Shaping an antibody interface against a bacterial DUF2442 domain-containing protein

A glutamate on one strand of the target, a bacterial DUF2442 domain-containing protein, meets both chains of an antibody Fv. Every structure and outcome described here comes from computation, and none rests on a binding measurement.

Target sequence: MDRATPLIRSVATPAHARVSIDASDGNRYEADLSSLSAVYCFPPDAAEWSRVSIDSDGLALVWASGFEVHVDQIIGLATRAEPIASRMVRS

Starting antibody: VH: EVQLQQSGAELVKPGASVKLSCKASGYTFTDYYMHWVKQRPGRGLEWIGRIIVGYGYTKYNLKFKSKATLTVDKPSSTAYMQLSSLTSEDSAVYYCARSNIYSGGQLDYWGQGTTLTVSS VL: QAVVTQESALTTSPGETVTLTCRSSTGAVADGYSANWVQEKPRHLFTGLIGGTSNRFPGVPARFSGSLIGNKAALTITGAQTEDEAIYFCALVYQRVNVFGGGTKLTVL

Folding the sequences together gives this model.
Amino acid sequence: MDRATPLIRSVATPAHARVSIDASDGNRYEADLSSLSAVYCFPPDAAEWSRVSIDSDGLALVWASGFEVHVDQIIGLATRAEPIASRMVRS
Amino acid sequence: EVQLQQSGAELVKPGASVKLSCKASGYTFTDYYMHWVKQRPGRGLEWIGRIIVGYGYTKYNLKFKSKATLTVDKPSSTAYMQLSSLTSEDSAVYYCARSNIYSGGQLDYWGQGTTLTVSS
Amino acid sequence: QAVVTQESALTTSPGETVTLTCRSSTGAVADGYSANWVQEKPRHLFTGLIGGTSNRFPGVPARFSGSLIGNKAALTITGAQTEDEAIYFCALVYQRVNVFGGGTKLTVL
């Protein structure tokens, strides 16, 4: 398997501390980031949480507070991963 | 105790390359970013970039993107910065500094600095 | 592209409260910036003080505090001590890029 890092193509914030990303590897990852809530720049509520953006290189989610999380960490914390398209494997 | 031990002073010729090192101890190397910062006399500090030690991903100040290359060697807990096509403008003290991997600007521990002199 | 501006020098006395400020040429600090403070003592001794605008790193004396004042980040030293004589750099993080200010030389007489 090629070790190219997947890029974040889109993000949704279904609840505070939760993200759903569509990645360039053809998968959707859903992650619960509440284990990181002790980080002092962690966005404190759903309103600030929803103001997430994808960094210009596509490798991280970023918040105005300075909190950031990289795509490999999102994948490592994912509670669910599933194919976006009808074909599962496009590595 | 957290320590960042940097390599010794370098005297190099214009046009050459140099690789500076920063050895970390007293903490889990892969749980942090490693940053590099340039200091010239009277010019303050310039952030060069950082590497996510655990994943190898880099982010650079655009000014340094074609000048600096950041790498790590996880087994030796050592971060490296290679500077290429050296000119007198590259003469400076260079520091490594770490930050938490979820907060990329919070530089708590710094190395002692490495002085680079590019002879004209 | 952003320029980060700090006072070039400030003078205080032991026991006094002094505030150092940090601003960005591109906008208010609260709008997408995280402010960090670093102390440089002689012989290139750099120590992080404050991250995330207001959070002291472990081991940093309680007299140091970080805040926002209007559209600037601020470092306040409440009850300055002679060992606080140093250069203080602000770093603002914008779009995952760090930009340092020019540093404030604090003299404690």

Numbering runs sequentially along each chain. The glutamate, target E68, forms salt bridges with heavy-chain R50 and light-chain R96 and a hydrogen bond with heavy-chain Y33. The target also presents the acidic D55 and D57 on a loop, and a hydrophobic patch that includes L36, V39 and F67. The starting antibody is the first running best.

Variant 1. Swapping Y to F at position 102 and S to I at position 103, both in heavy-chain CDR-H3, leaves the prediction about level, and neither swap is kept. F102 retains the tyrosine's packing against target L36, V39, F67 and Q73 and its backbone hydrogen bond with E68, but has no hydroxyl to bond with Q73. I103 rests on target V39, Y40 and C41, whereas serine only grazes the surface.

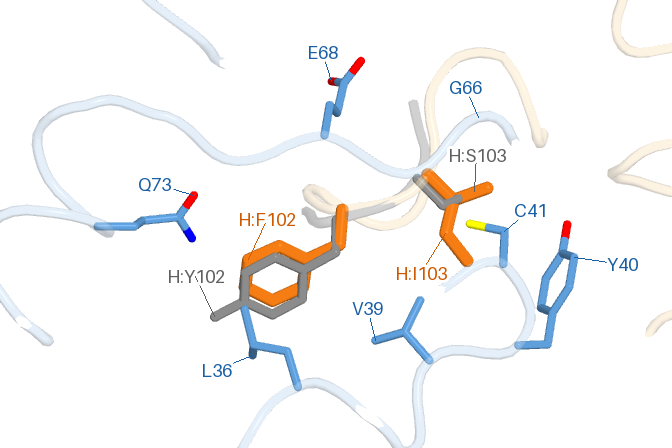
Heavy-chain Y to F at position 102 and S to I at position 103, with old side chains gray, new ones orange and target residues, including V39, Y40 and Q73, blue. Each close-up shows one of several predicted models, with close polar atoms joined by dashes; the text follows the consensus of the predictions, so the two can differ.

Variant 2. With I to L at heavy-chain position 52, in CDR-H2, and Y to P at heavy-chain position 102, the antibody underperforms the running best in silico. The old residues lie against target H70 and the hydrophobic patch, respectively; the new ones cannot be placed reliably. Proline lacks both an aromatic ring and a backbone NH, making it the likelier cause, though the swaps are not separated.

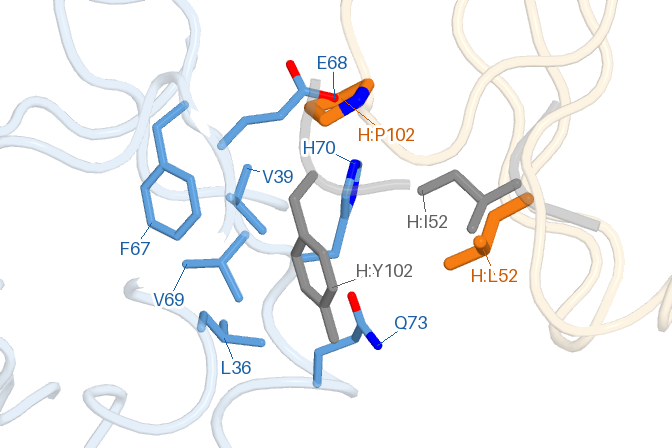
Heavy-chain I to L at position 52 and Y to P at position 102, overlaid on the earlier pose beside target F67, E68 and H70.

Variant 3. R to Y at light-chain position 96, in CDR-L3, is computed to be unfavorable. The arginine pairs with target D55, D57 and E68 while lying along A60 and V62. Tyrosine yields no dependable model of the complex, plausibly because a neutral ring cannot balance this cluster of acids.

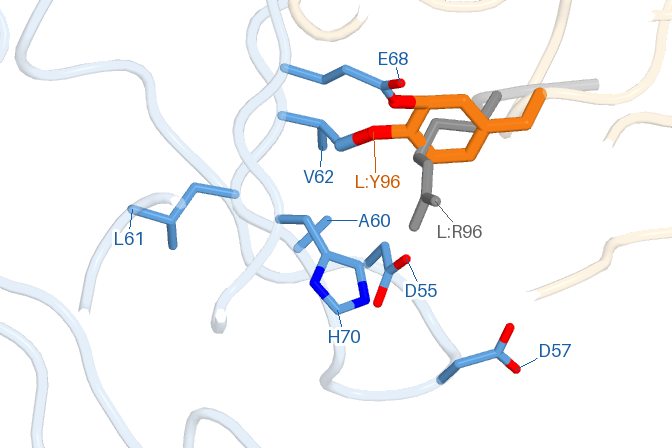
Light-chain R to Y at position 96, near target D55, D57 and E68.

Variant 4. On its own, S to I at heavy-chain position 103 scores about even with the running best and is set aside. Serine's glancing contacts with target C41, G66 and E68 again give way to packing against V39, Y40 and C41. Added contact does not automatically bring a predicted gain.

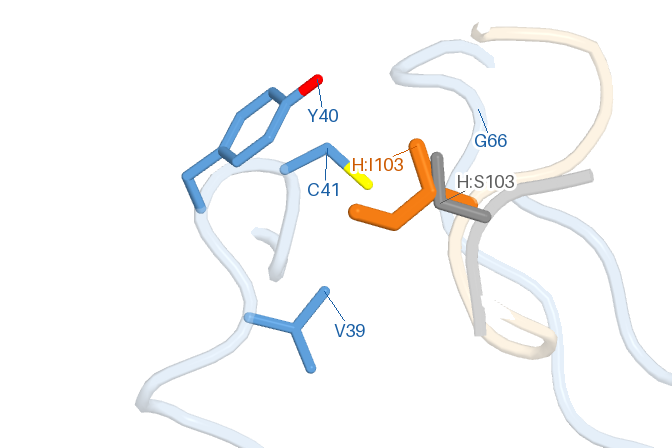
Heavy-chain S to I at position 103, beside target V39, Y40 and C41.

Variant 5. Combining I to L at heavy-chain position 52 with Y to F at heavy-chain position 102 gives a better predicted binder, which becomes the running best. L52 still leans on target H70, while F102 gives up the hydrogen bond to target Q73 and extends its packing to V69. Target E68 exchanges a hydrogen bond with heavy-chain Y33 for one with the backbone of heavy-chain G104, and heavy-chain Y55 stops packing against target Q73. The loops may settle more favorably, but the credit belongs to the pair of swaps.

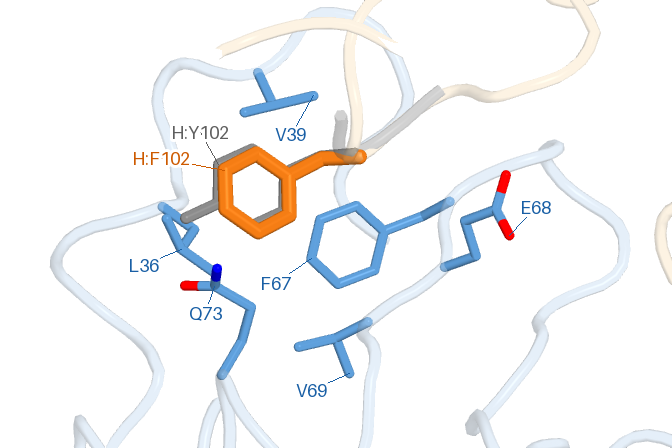
Heavy-chain Y to F at position 102, among target L36, V39, F67 and V69.

Variant 6. R to I at heavy-chain position 50, in CDR-H2, scores far below the running best. Isoleucine cannot reproduce the arginine's salt bridge to target E68, and no convincing binding arrangement emerges. A carboxylate enclosed in an interface is costly without polar partners, which probably explains the drop.

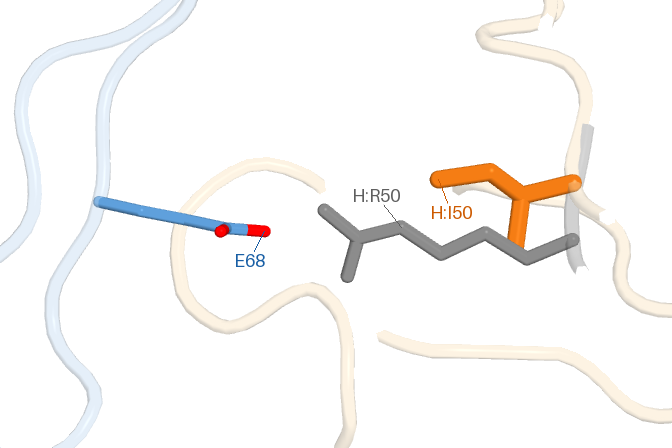
Heavy-chain R to I at position 50, with target E68.

Variant 7. Two heavy-chain swaps, Y to F at position 33 in CDR-H1 and F to S at position 102, are computed to be strongly unfavorable. In the running best, Y33 only brushes target E68, whereas F102 covers the hydrophobic patch. The variant's placement is uncertain, but shrinking that ring to a small polar group seems the more damaging change.

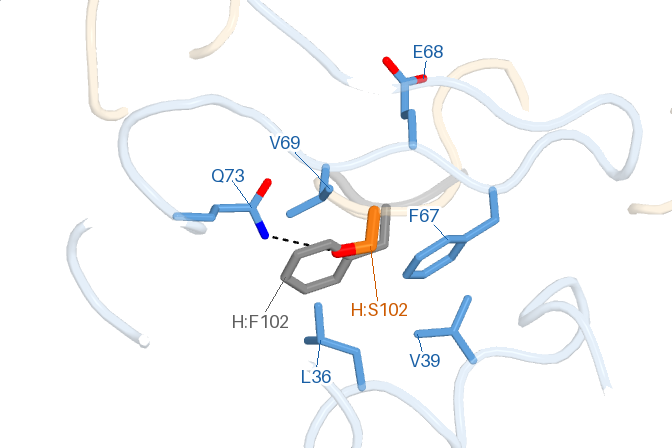
Heavy-chain F to S at position 102, facing target L36, V39 and F67.

Variant 8. F to P at heavy-chain position 102, together with Y to Q at light-chain position 33 in CDR-L1, makes a much poorer predicted binder. The complex is no longer well defined. Light-chain Y33 has only marginal contact with target A64, so suspicion falls on the proline, which removes the aromatic ring and may disturb backbone pairing with target E68.

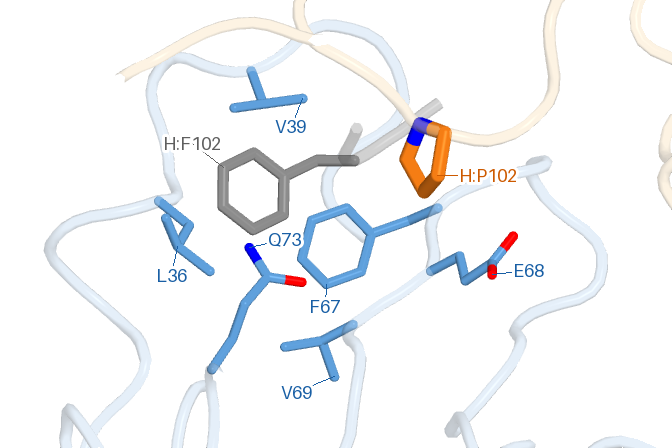
Heavy-chain F to P at position 102, beside target F67, E68 and V69.

Variant 9. The antibody carrying F to Y at heavy-chain position 102 and G to K at light-chain position 52, in CDR-L2, underperforms by a wide margin in silico. It finds no trustworthy orientation on the target. The starting antibody accommodates this tyrosine, which points toward the lysine: where glycine just reaches target S65, there may be no room for a long, charged side chain.

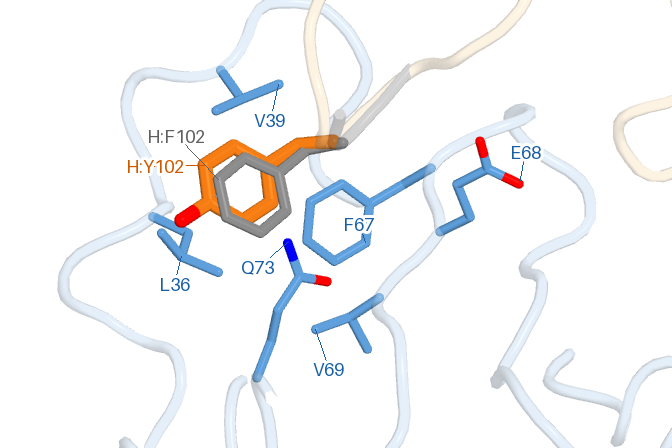
Heavy-chain F to Y at position 102, with target L36, F67 and Q73.

Variant 10. With R to F at light-chain position 96, the modelled interface deteriorates. Phenylalanine preserves packing against target D55, A60, V62 and E68, and heavy-chain Y33 and Y57 gain packing against target E68 and L59, respectively. The arginine's salt bridges vanish, however. As with variant 3, the inference is that bulk cannot replace positive charge here.

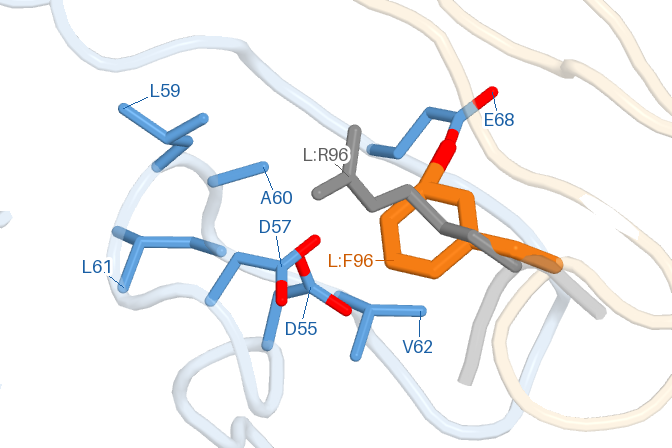
Light-chain R to F at position 96, among target D55, D57, V62 and E68.

Variant 11. Y to E at heavy-chain position 33 plus F to R at heavy-chain position 102 scores far below the running best. The new contacts cannot be read with confidence, but either swap could be responsible. One puts an acid near target E68, and the other offers a charge to the hydrophobic patch in place of a nonpolar ring.

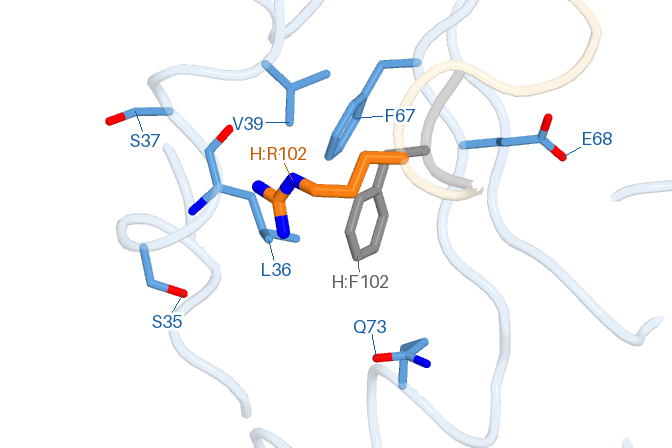
Heavy-chain F to R at position 102, overlaid on the earlier pose near target L36, V39 and F67.

Variant 12. G to S at heavy-chain position 105, in CDR-H3, is computed to be favorable and joins the running best. Glycine has no consistent contact with the target, and serine only skims E68, so the contacts do not explain the gain. Serine may make the loop less flexible.

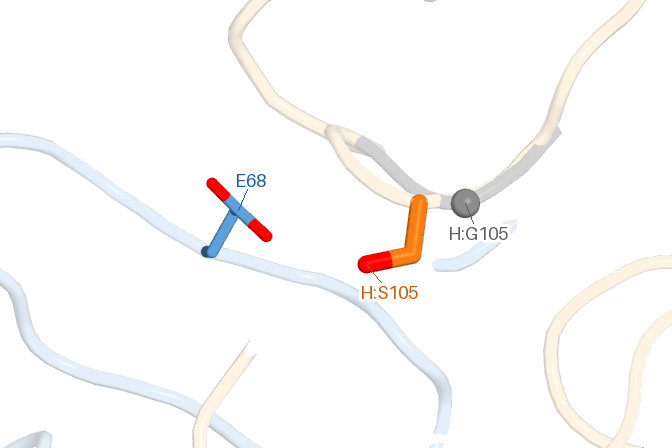
Heavy-chain G to S at position 105, near target E68.

Variant 13. The neighboring swap, G to S at heavy-chain position 104, gives a poorer predicted binder. Serine keeps the backbone hydrogen bond to target E68 and adds one from its side chain. Meanwhile, heavy-chain K59 loses its salt bridges to target D55 and D57, and light-chain Q95 loses packing against D55. These losses appear to outweigh the local gain.

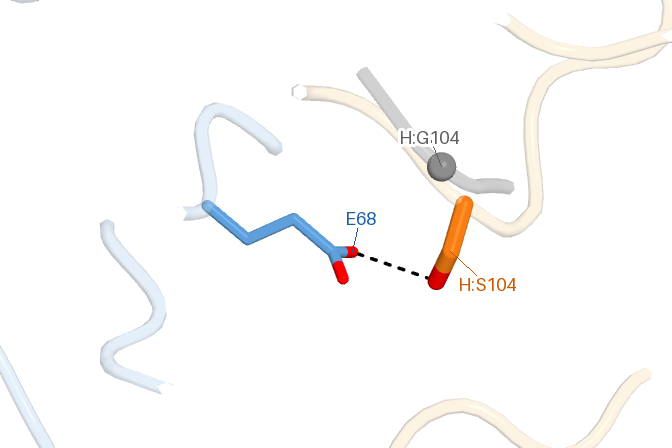
Heavy-chain G to S at position 104, beside target E68.

Variant 14. F to Y at heavy-chain position 102, now alone, makes little predicted difference, so phenylalanine stays. Both rings contact the same target residues, although light-chain Q95 loses contacts with target D55 and S56. This tolerance of tyrosine strengthens the case against the lysine in variant 9.

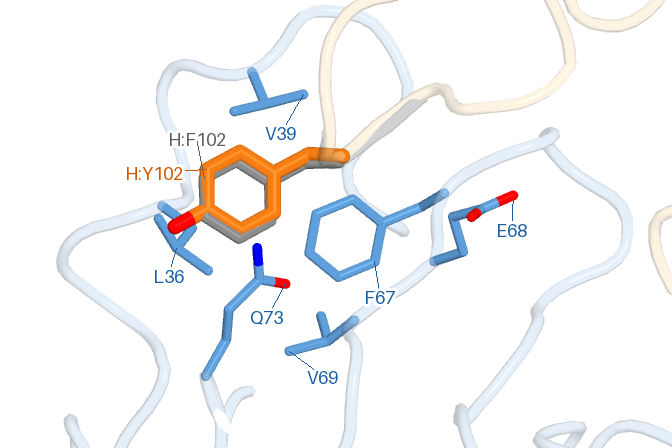
Heavy-chain F to Y at position 102, facing target V39, V69 and Q73.

Variant 15. S to I at heavy-chain position 103 outperforms the running best in silico and is carried forward. Isoleucine replaces serine's faint contacts with packing against target V39, Y40 and C41, and heavy-chain Y55 gains a hydrogen bond to target Q73. The same packing brings no benefit in variants 1 and 4, so its value seems to depend on the swaps adopted since.

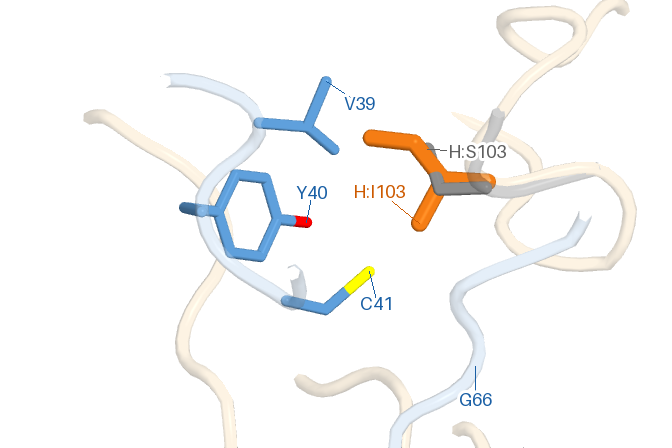
Heavy-chain S to I at position 103, with target V39, Y40, C41 and G66.

Variant 16. After I to L at position 103 and Q to L at position 106, both in heavy-chain CDR-H3, the modelled interface deteriorates. L103 reaches target V39 and Y40 but misses C41, which light-chain N55 now contacts. L106 packs against target Y40 where glutamine forms a hydrogen bond. The altered branching, the missing bond or both could account for the decline.

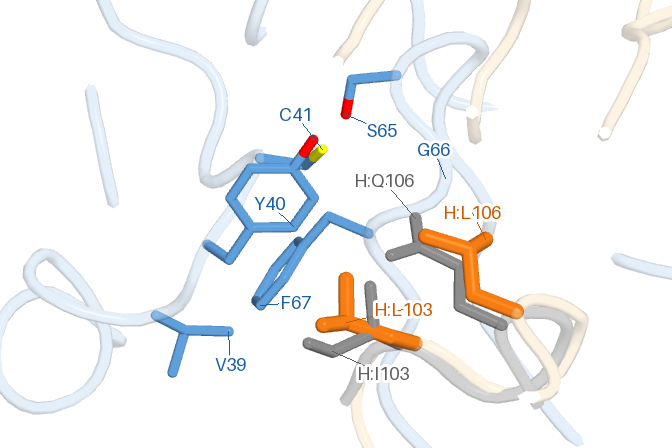
Heavy-chain I to L at position 103 and Q to L at position 106, around target V39, Y40 and C41.

Variant 17. Y to L at heavy-chain position 33 with G to N at heavy-chain position 104 scores far below the running best. L33 loses the hydrogen bond that tyrosine makes to target E68 in this background, and N104, like the glycine, only grazes target G66 and E68. Heavy-chain Y55 and light-chain Q95 and R96 also lose contacts, with target Q73, S56 and A60, respectively. New contacts to target Y40 apparently fail to compensate, and neither swap can be singled out.

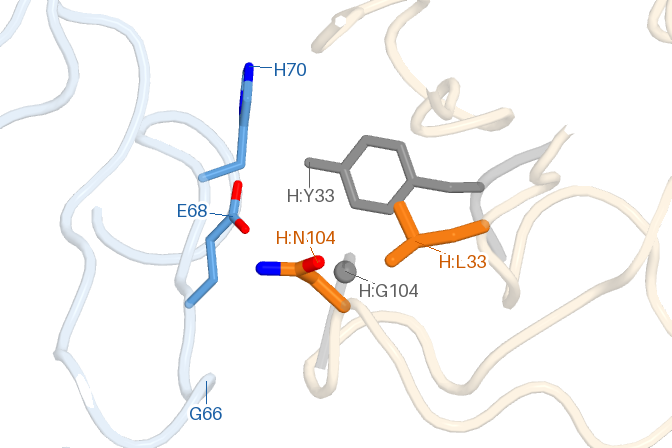
Heavy-chain Y to L at position 33 and G to N at position 104, near target G66, E68 and H70.

The overall best is variant 15, whose heavy chain carries I to L at position 52, Y to F at position 102, S to I at position 103 and G to S at position 105. It is a far better predicted binder than the start, with an interface modelled at moderate confidence.

Final antibody: VH: EVQLQQSGAELVKPGASVKLSCKASGYTFTDYYMHWVKQRPGRGLEWIGRILVGYGYTKYNLKFKSKATLTVDKPSSTAYMQLSSLTSEDSAVYYCARSNIFIGSQLDYWGQGTTLTVSS VL: QAVVTQESALTTSPGETVTLTCRSSTGAVADGYSANWVQEKPRHLFTGLIGGTSNRFPGVPARFSGSLIGNKAALTITGAQTEDEAIYFCALVYQRVNVFGGGTKLTVL

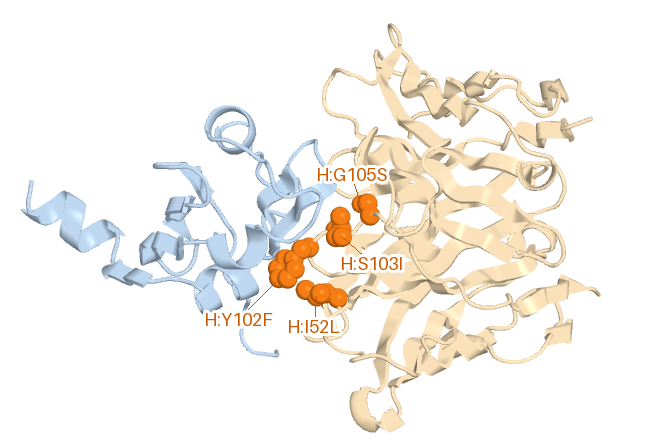
The whole final complex, with the target pale blue, the antibody pale orange and side chains that differ from the start as orange spheres.

Against this target, the predictions favor positive charge opposite the acids: heavy-chain R50 at target E68, light-chain R96 among target D55, D57 and E68, and probably heavy-chain K59 at target D55 and D57. They also favor phenylalanine or tyrosine at heavy-chain position 102, with its ring on the hydrophobic patch and its backbone paired with target E68.

Around this core, the preferred heavy chain has glycine at 104, serine at 105, leucine at 52 against target H70 and, in that setting, isoleucine at 103 against target V39, Y40 and C41. It keeps the hydrogen-bonding Y33 and Q106, though the evidence for these comes only from paired swaps. The predictions disfavor replacing either arginine with a hydrophobic or aromatic side chain, and enlarging heavy-chain G104. Less directly, they argue against proline, serine or arginine at heavy-chain position 102 and lysine at light-chain position 52.